# Antibody Fv variants against a BrnT family toxin

The starting antibody Fv covered a surface of a bacterial BrnT family toxin that combined an aspartate-bearing segment, a loop tyrosine, and hydrophobic strand residues bordered by a glutamate. All structures and binding effects were computed rather than measured, and may be mistaken.

Target sequence: MILFEWDKAKAETNRRKHGITFEESTTVFDDAYAVFREDRVIDGELRWHVIGVASNMTVLLVAHTLRDPSVGPDEVIRIISARVATRKEKILYDENRTKDLG

Starting Fv: VH: QVQLQQSGPRLVRPSQTLSLTCAISGDSVDSSGSFWSWIRQSPSRGLEWLGRTFYHFGWENDYAVSVKSRITVNPDTSRNQFTLQLNSVTPEDTALYYCARVKKSIWSRRNFYLDYWGQGTLVTVSS VL: QSALTQPASVSGSPGQSITISCTGTSSDVGDDLVVNWYQQHPDKAPKVLLFENYRMISGVSSRFSGSKSGNTASLTISGLQAEDQADYHCSSVTTRRTMVFGGGTKLTVL

Backbone model:
Amino acid sequence: MILFEWDKAKAETNRRKHGITFEESTTVFDDAYAVFREDRVIDGELRWHVIGVASNMTVLLVAHTLRDPSVGPDEVIRIISARVATRKEKILYDENRTKDLG
Amino acid sequence: QVQLQQSGPRLVRPSQTLSLTCAISGDSVDSSGSFWSWIRQSPSRGLEWLGRTFYHFGWENDYAVSVKSRITVNPDTSRNQFTLQLNSVTPEDTALYYCARVKKSIWSRRNFYLDYWGQGTLVTVSS
Amino acid sequence: QSALTQPASVSGSPGQSITISCTGTSSDVGDDLVVNWYQQHPDKAPKVLLFENYRMISGVSSRFSGSKSGNTASLTISGLQAEDQADYHCSSVTTRRTMVFGGGTKLTVL
Repeated sequence: MILFEWDKAKAETNRRKHGITFEESTTVFDDAYAVFREDRVIDGELRWHVIGVASNMTVLLVAHTLRDPSVGPDEVIRIISARVATRKEKILYDENRTKDLG
Repeated sequence: QVQLQQSGPRLVRPSQTLSLTCAISGDSVDSSGSFWSWIRQSPSRGLEWLGRTFYHFGWENDYAVSVKSRITVNPDTSRNQFTLQLNSVTPEDTALYYCARVKKSIWSRRNFYLDYWGQGTLVTVSS
Repeated sequence: QSALTQPASVSGSPGQSITISCTGTSSDVGDDLVVNWYQQHPDKAPKVLLFENYRMISGVSSRFSGSKSGNTASLTISGLQAEDQADYHCSSVTTRRTMVFGGGTKLTVL
């Protein structure tokens, strides 16, 4: 099962700065066309970016980390930040969505 | 517990349309994060993914190139099921057909896996 | 041929460990192979064992493990038992978002 967690203070800061709640940002992980990219390692933890469609048909970039897979079968995603995707990021998403299946 | 129950005819004549139904319990066909696929299995081609339907702020479909011109996968929210229609069948379409739920995995670039499968329907295409 | 290649058959004796390989043979599955593994007993639907190369599905025995090196993924079954006799399939998602399967491996427990 996919479970989400976050720092409450960071969620409030993100809402003020970007106008995006972490609750709504979780819906991008259900996007079949989402684009995942490794960002960087910080304090021994790999940070990811996902670009995907959320509520209100908005394309977001969501920075997150994943729990160590050796801990168990559940996927735990820690949301770090969420913002509206840039034009360049939206282009990457649109290209991925329209790839020919064959 | 998710369960997938298949139904539909087991014998189809060449040039006709193969039509199968997959009824879902324990989940909803329009549930976000769930994707609904048809797969077939034959001795000559093994397991072959045919296509999927899913809801994520709108309905989407993806079809395998090998069948793209002949396939339709439709959801039915009122009956909580999805269907396969494969037009213009030939004996090459004889196979064991499965429906399955697809879940997205997020640990790598992009991956999907099939966590619940229907019981299978052997469909024979013959005169 | 499939973008994923598996040996047609593998055999082992009870208590042994065996390994089934799955090799990406096309750029369509990328250069960083990610596979899922399914077990299929005769006359039954496939059942997922592992996803993301090595992540275990709840309720699957820890005797099943997975690994990946380059473009080859491996399923290892330790402490082989009679009920492990089945067909084993790997699958991956192509760069074009299609799902593909290897040809399958028949495991015989001697």

Binder residues carry the prefix H: (heavy chain) or L: (light chain), and target residues have none. Numbering is sequential along each chain and follows no antibody scheme. Each step was compared with the baseline, the best design up to that point.

## 1. S to Y at position H:105

Mutating S to Y at position H:105, in CDR-H3, was disfavored by the calculation. The serine had hydrogen-bonded to E75, whereas the tyrosine variant could not be placed reliably on the target. The large ring may not have fitted there.

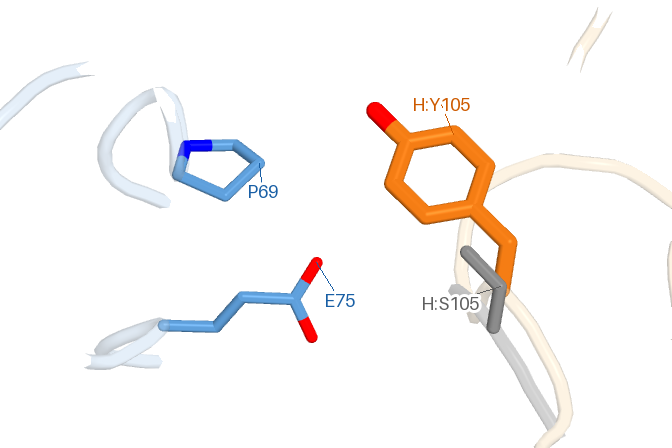
S to Y at position H:105 beside P69 and E75, with the old side chain gray, the new one orange and target residues blue. These views use one predicted model apiece and draw its polar contacts as dashes; the description keeps to bonds found in a majority of the models.

## 2. R to I at position H:110

The CDR-H3 mutation R to I at position H:110 ranked worse. The arginine had made no lasting contact with the target, and the variant's binding mode was uncertain, so the contacts did not explain the decline.

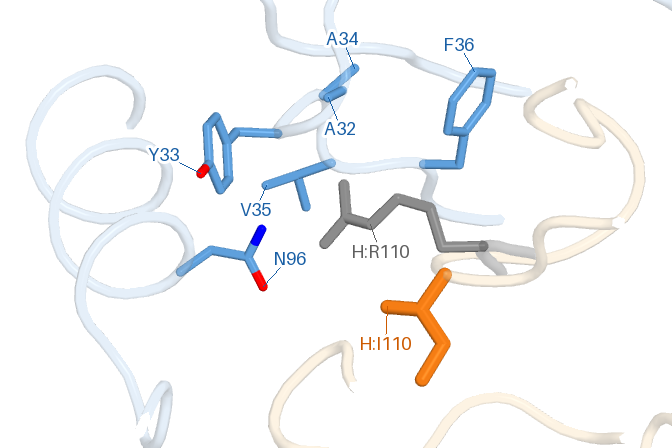
R to I at position H:110, with target residues A32 to F36 and N96.

## 3. S to G at position L:58

In CDR-L2, S to G at position L:58 was predicted to be deleterious. The serine had no consistent partner on the target, and no dependable complex emerged with glycine. Added loop flexibility was one possible cause.

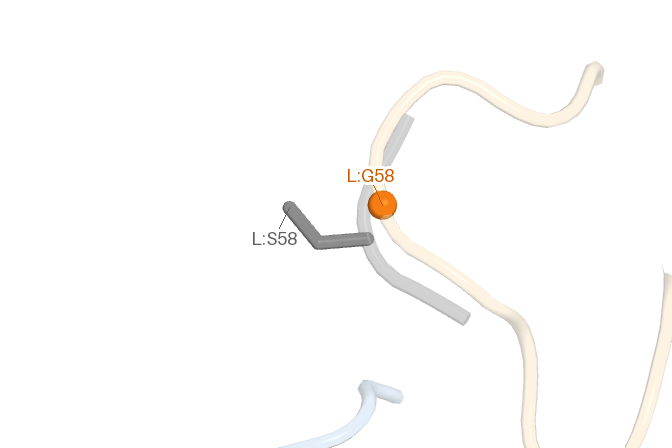
S to G at position L:58, with no target residue near enough to be drawn.

## 4. I to W at position H:106

Changing I to W at position H:106 came out far behind in the prediction. This CDR-H3 isoleucine had rested against L66, E75 and I77, with its backbone hydrogen-bonded to E75. The variant had no convincing placement, suggesting that the indole was too bulky for this largely hydrophobic strand patch.

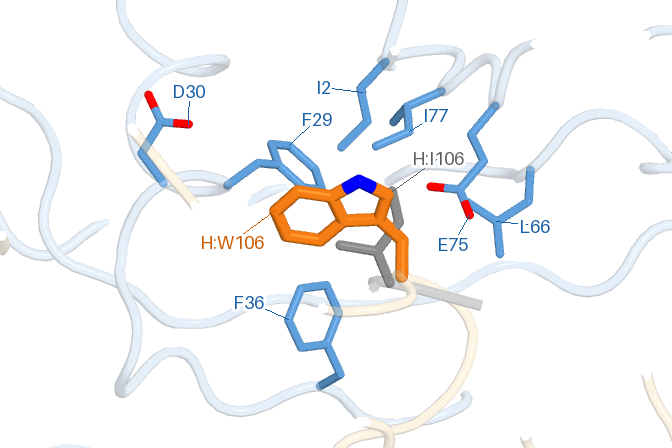
I to W at position H:106, among target residues including F36, L66, E75 and I77.

## 5. H to F at position H:56

The CDR-H2 mutation H to F at position H:56 was expected to hurt. Histidine had lain against T27, D30, D31 and V53 and hydrogen-bonded to the V53 backbone, while phenylalanine left the complex poorly defined. A ring without polar atoms probably suited this partly acidic surface less well.

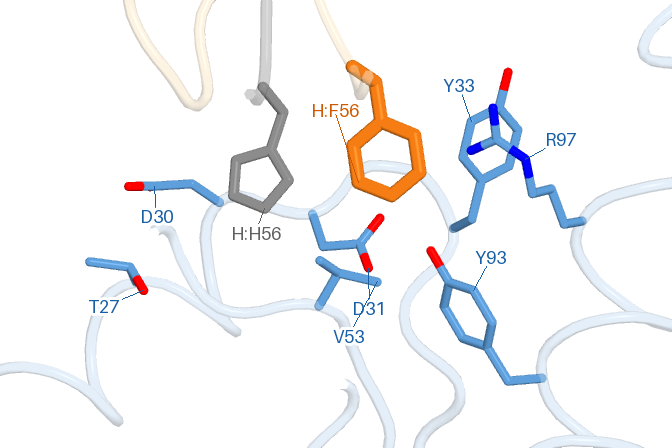
H to F at position H:56, with target residues including T27, D30, D31 and V53.

## 6. S to I at position L:58

With S to I at position L:58, the design ranked far worse, and the starting Fv remained the baseline. The serine had no persistent contact to lose, and the variant gave no trustworthy arrangement. Together with the glycine result, this hinted at an indirect role for serine in shaping CDR-L2.

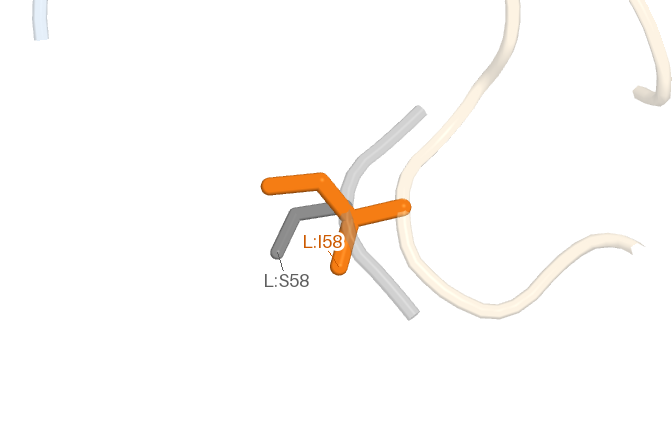
S to I at position L:58, with no target residue within drawing range.

## 7. R to N at position H:110

Mutating R to N at position H:110 was strongly favored by the calculation and set a new baseline. Where arginine had lacked a stable partner, asparagine hydrogen-bonded to the A34 backbone and leaned on F36. Elsewhere, H:K104 gained a hydrogen bond to the F29 backbone, and H:S105 lost its bond to E75. A compact amide plausibly matched the exposed backbone better than long, charged arginine or nonpolar isoleucine.

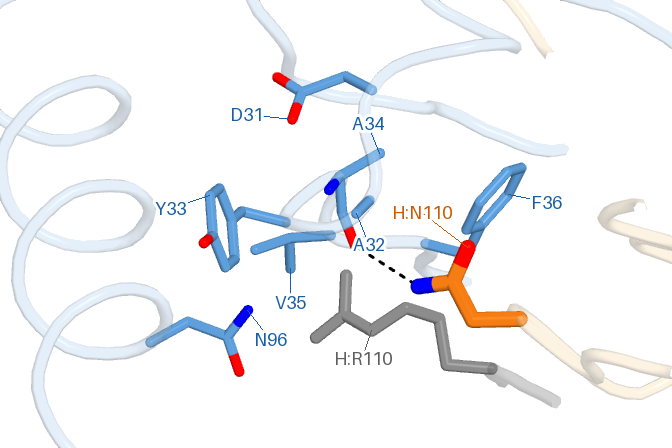
R to N at position H:110, with target residues D31 to F36 and N96.

## 8. R to F at position H:109

At the adjacent CDR-H3 site, R to F at position H:109 was predicted to be strongly deleterious. Arginine had lain against F36 and W48, but the variant could not be positioned with any certainty. Despite these aromatic neighbours, a rigid ring may have been harder to accommodate than a flexible chain.

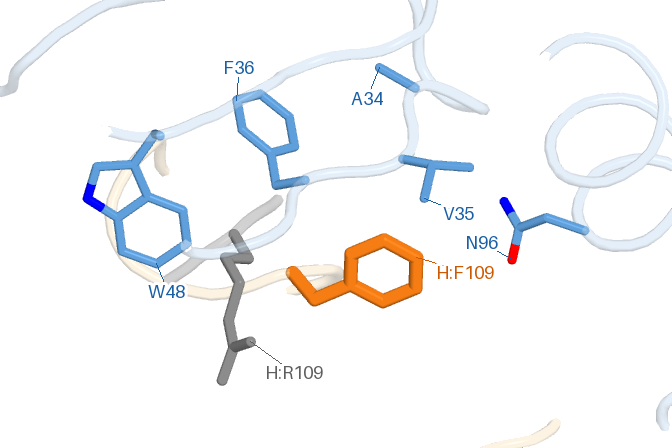
R to F at position H:109, with A34, V35, F36, W48 and N96.

## 9. R to S at position H:109

The mutation R to S at position H:109 came out ahead in the prediction and was carried forward. Packing against F36 and W48 gave way to a hydrogen bond with the F36 backbone, suggesting that a small polar residue could approach the strand more closely.

The binder also shifted. H:S32 traded its hydrogen bond to D30 for packing, H:H56 lost its packing and backbone hydrogen bond at T27 and met Y33, and H:E60 gained a hydrogen bond to Y33. These changes may have contributed.

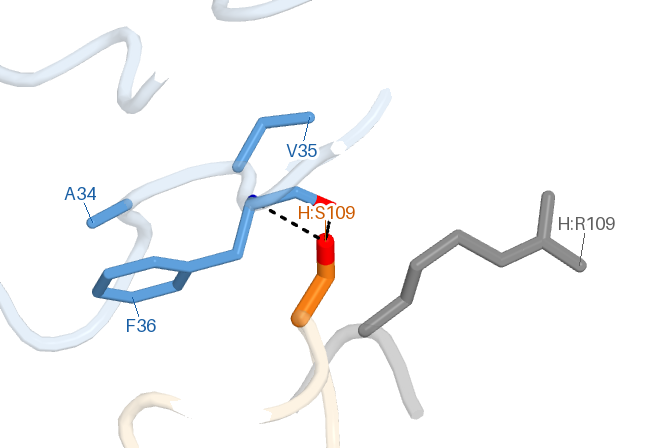
R to S at position H:109 beside A34, V35 and F36, with the old binder superimposed on the new pose.

## 10. H to I at position H:56

Substituting H to I at position H:56 ranked worse. Histidine had contacted D31 and Y33, of which isoleucine kept only D31, although H:S32 regained its hydrogen bond to D30 and H:F57 reached A54. Since phenylalanine had also fallen behind, the site appeared to prefer a ring with polar atoms.

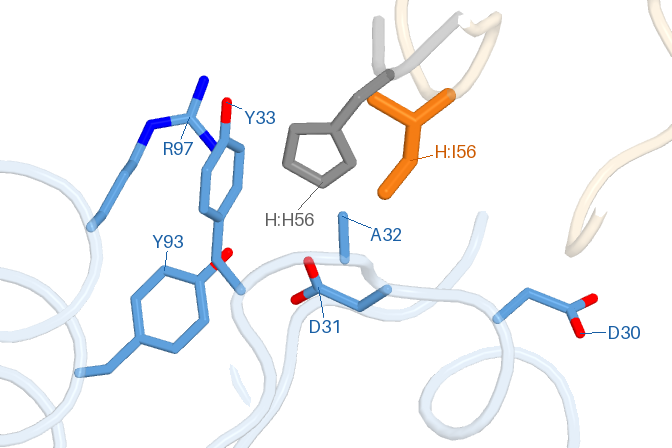
H to I at position H:56, with target residues D30 to Y33, Y93 and R97.

## 11. N to D at position H:110

The calculation disfavored N to D at position H:110. In the shifted baseline, asparagine only grazed N96 and K99, whereas aspartate formed a salt bridge with K99. That pairing may not have repaid the cost of removing water from a charged group.

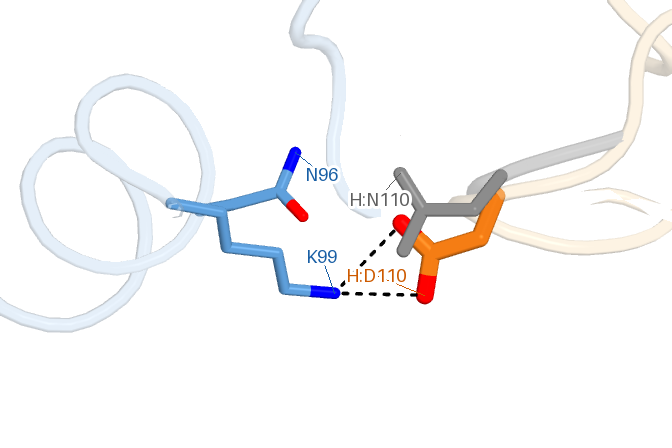
N to D at position H:110, with N96 and K99.

## 12. S to F at position H:105

Changing S to F at position H:105 was expected to hurt considerably. Serine by then only brushed F36, yet phenylalanine yielded no well-defined complex. As with tyrosine, a lack of room for an aromatic ring seemed likely.

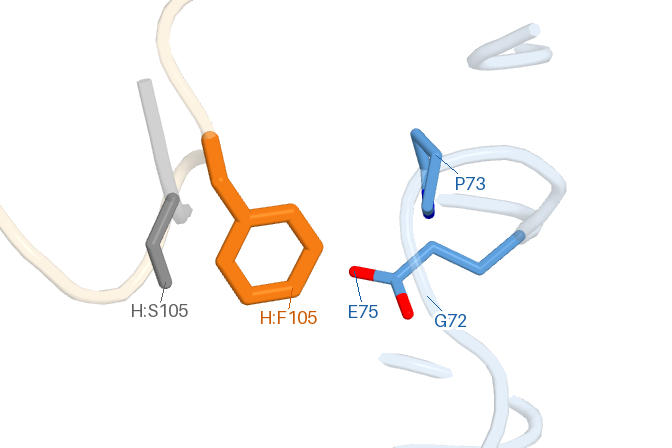
S to F at position H:105, with G72, P73 and E75.

## 13. S to I at position H:109

The variant with S to I at position H:109 fell far behind in the prediction. Serine had hydrogen-bonded to the F36 backbone, and no reliable binding mode was found with isoleucine. Like phenylalanine, it brought nonpolar bulk to a site that apparently favored a small polar group.

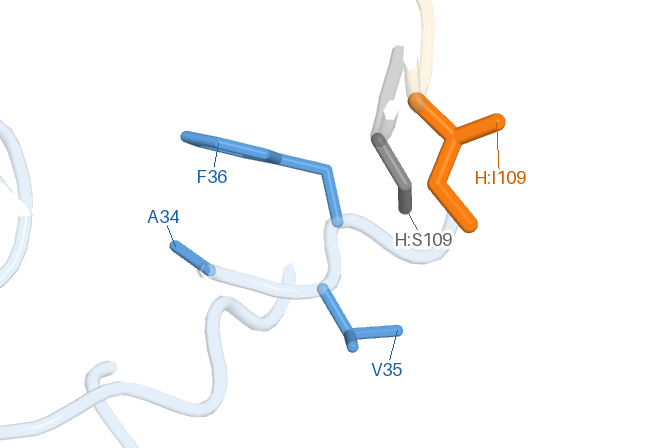
S to I at position H:109, with A34, V35 and F36.

## 14. F to Q at position H:35

In CDR-H1, F to Q at position H:35 was predicted to be beneficial and joined the baseline. Phenylalanine had pressed against A32, which glutamine scarcely reached. However, H:S32 hydrogen-bonded to D30, H:K103 formed a salt bridge with E75, and H:K104 again bonded to the F29 backbone, while H:H56 lost its packing against D31. The benefit was probably indirect, with removal of the ring letting nearby loops settle.

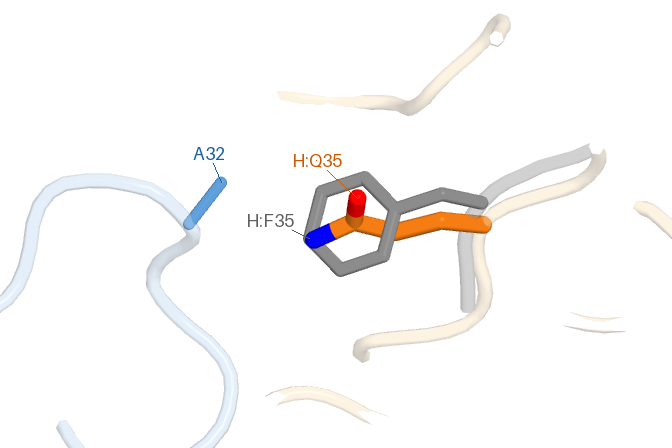
F to Q at position H:35, with A32.

## 15. W to R at position H:107

The CDR-H3 mutation W to R at position H:107 ranked worse and was not retained. Tryptophan had covered W48, L66 and P69 and hydrogen-bonded to E75. Arginine kept W48 and L66 and formed a salt bridge with E75, but lost P69. L:R55 picked up P69 and its own salt bridge to E75, L:R96 contacted G102, and H:K103 lost its bridge to E75. Rearranged charge pairs apparently could not replace the broad indole surface.

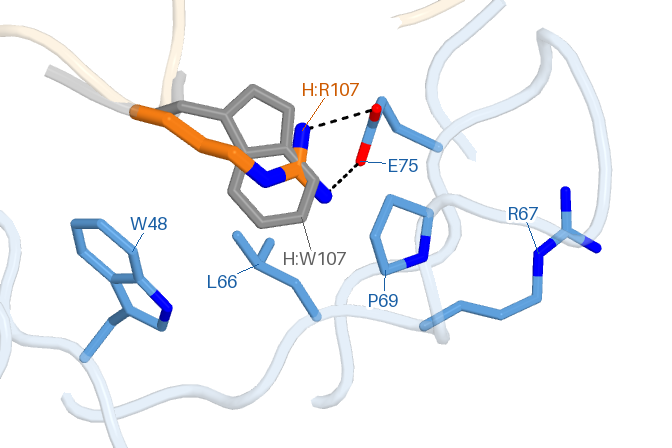
W to R at position H:107, with W48, L66, R67, P69 and E75.

## Final design and target preferences

The best design came from step 14 and ranked far better than the start. It combined R to N at position H:110, R to S at position H:109 and F to Q at position H:35, and its interface was predicted with confidence.

Final Fv: VH: QVQLQQSGPRLVRPSQTLSLTCAISGDSVDSSGSQWSWIRQSPSRGLEWLGRTFYHFGWENDYAVSVKSRITVNPDTSRNQFTLQLNSVTPEDTALYYCARVKKSIWSSNNFYLDYWGQGTLVTVSS VL: QSALTQPASVSGSPGQSITISCTGTSSDVGDDLVVNWYQQHPDKAPKVLLFENYRMISGVSSRFSGSKSGNTASLTISGLQAEDQADYHCSSVTTRRTMVFGGGTKLTVL

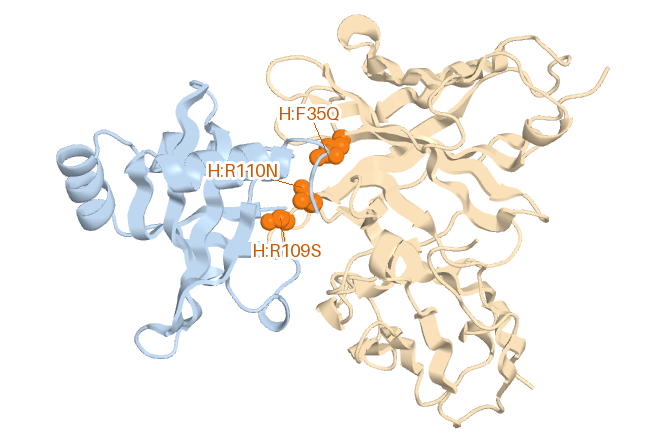
The whole final complex, with the target pale blue, the binder pale orange and side chains that differ from the start as orange spheres.

The predictions favored hydrophobic CDR-H3 anchors, with H:I106 against F36, L66 and I77, and H:W107 across W48, L66 and P69. The bordering E75 paired with H:W107 and H:K103. Small, neutral, polar residues did best beside these anchors: H:S109 bonded to the F36 backbone, and H:N110, in the final model, to N96.

Around the target's A32 and Y33, the favored design used H:F54 for packing, the polar ring of H:H56 for hydrogen bonds to D31 and Y93, and H:E60 to engage Y33 and R97. Glutamine was preferred to phenylalanine at H:35 despite making less direct contact.

The predictions argued against aromatic rings at H:105, tryptophan at H:106, nonpolar replacements at H:56, H:109 and H:110, and glycine or isoleucine at L:58. They also disfavored arginine at H:107 and aspartate at H:110, even though each formed a salt bridge.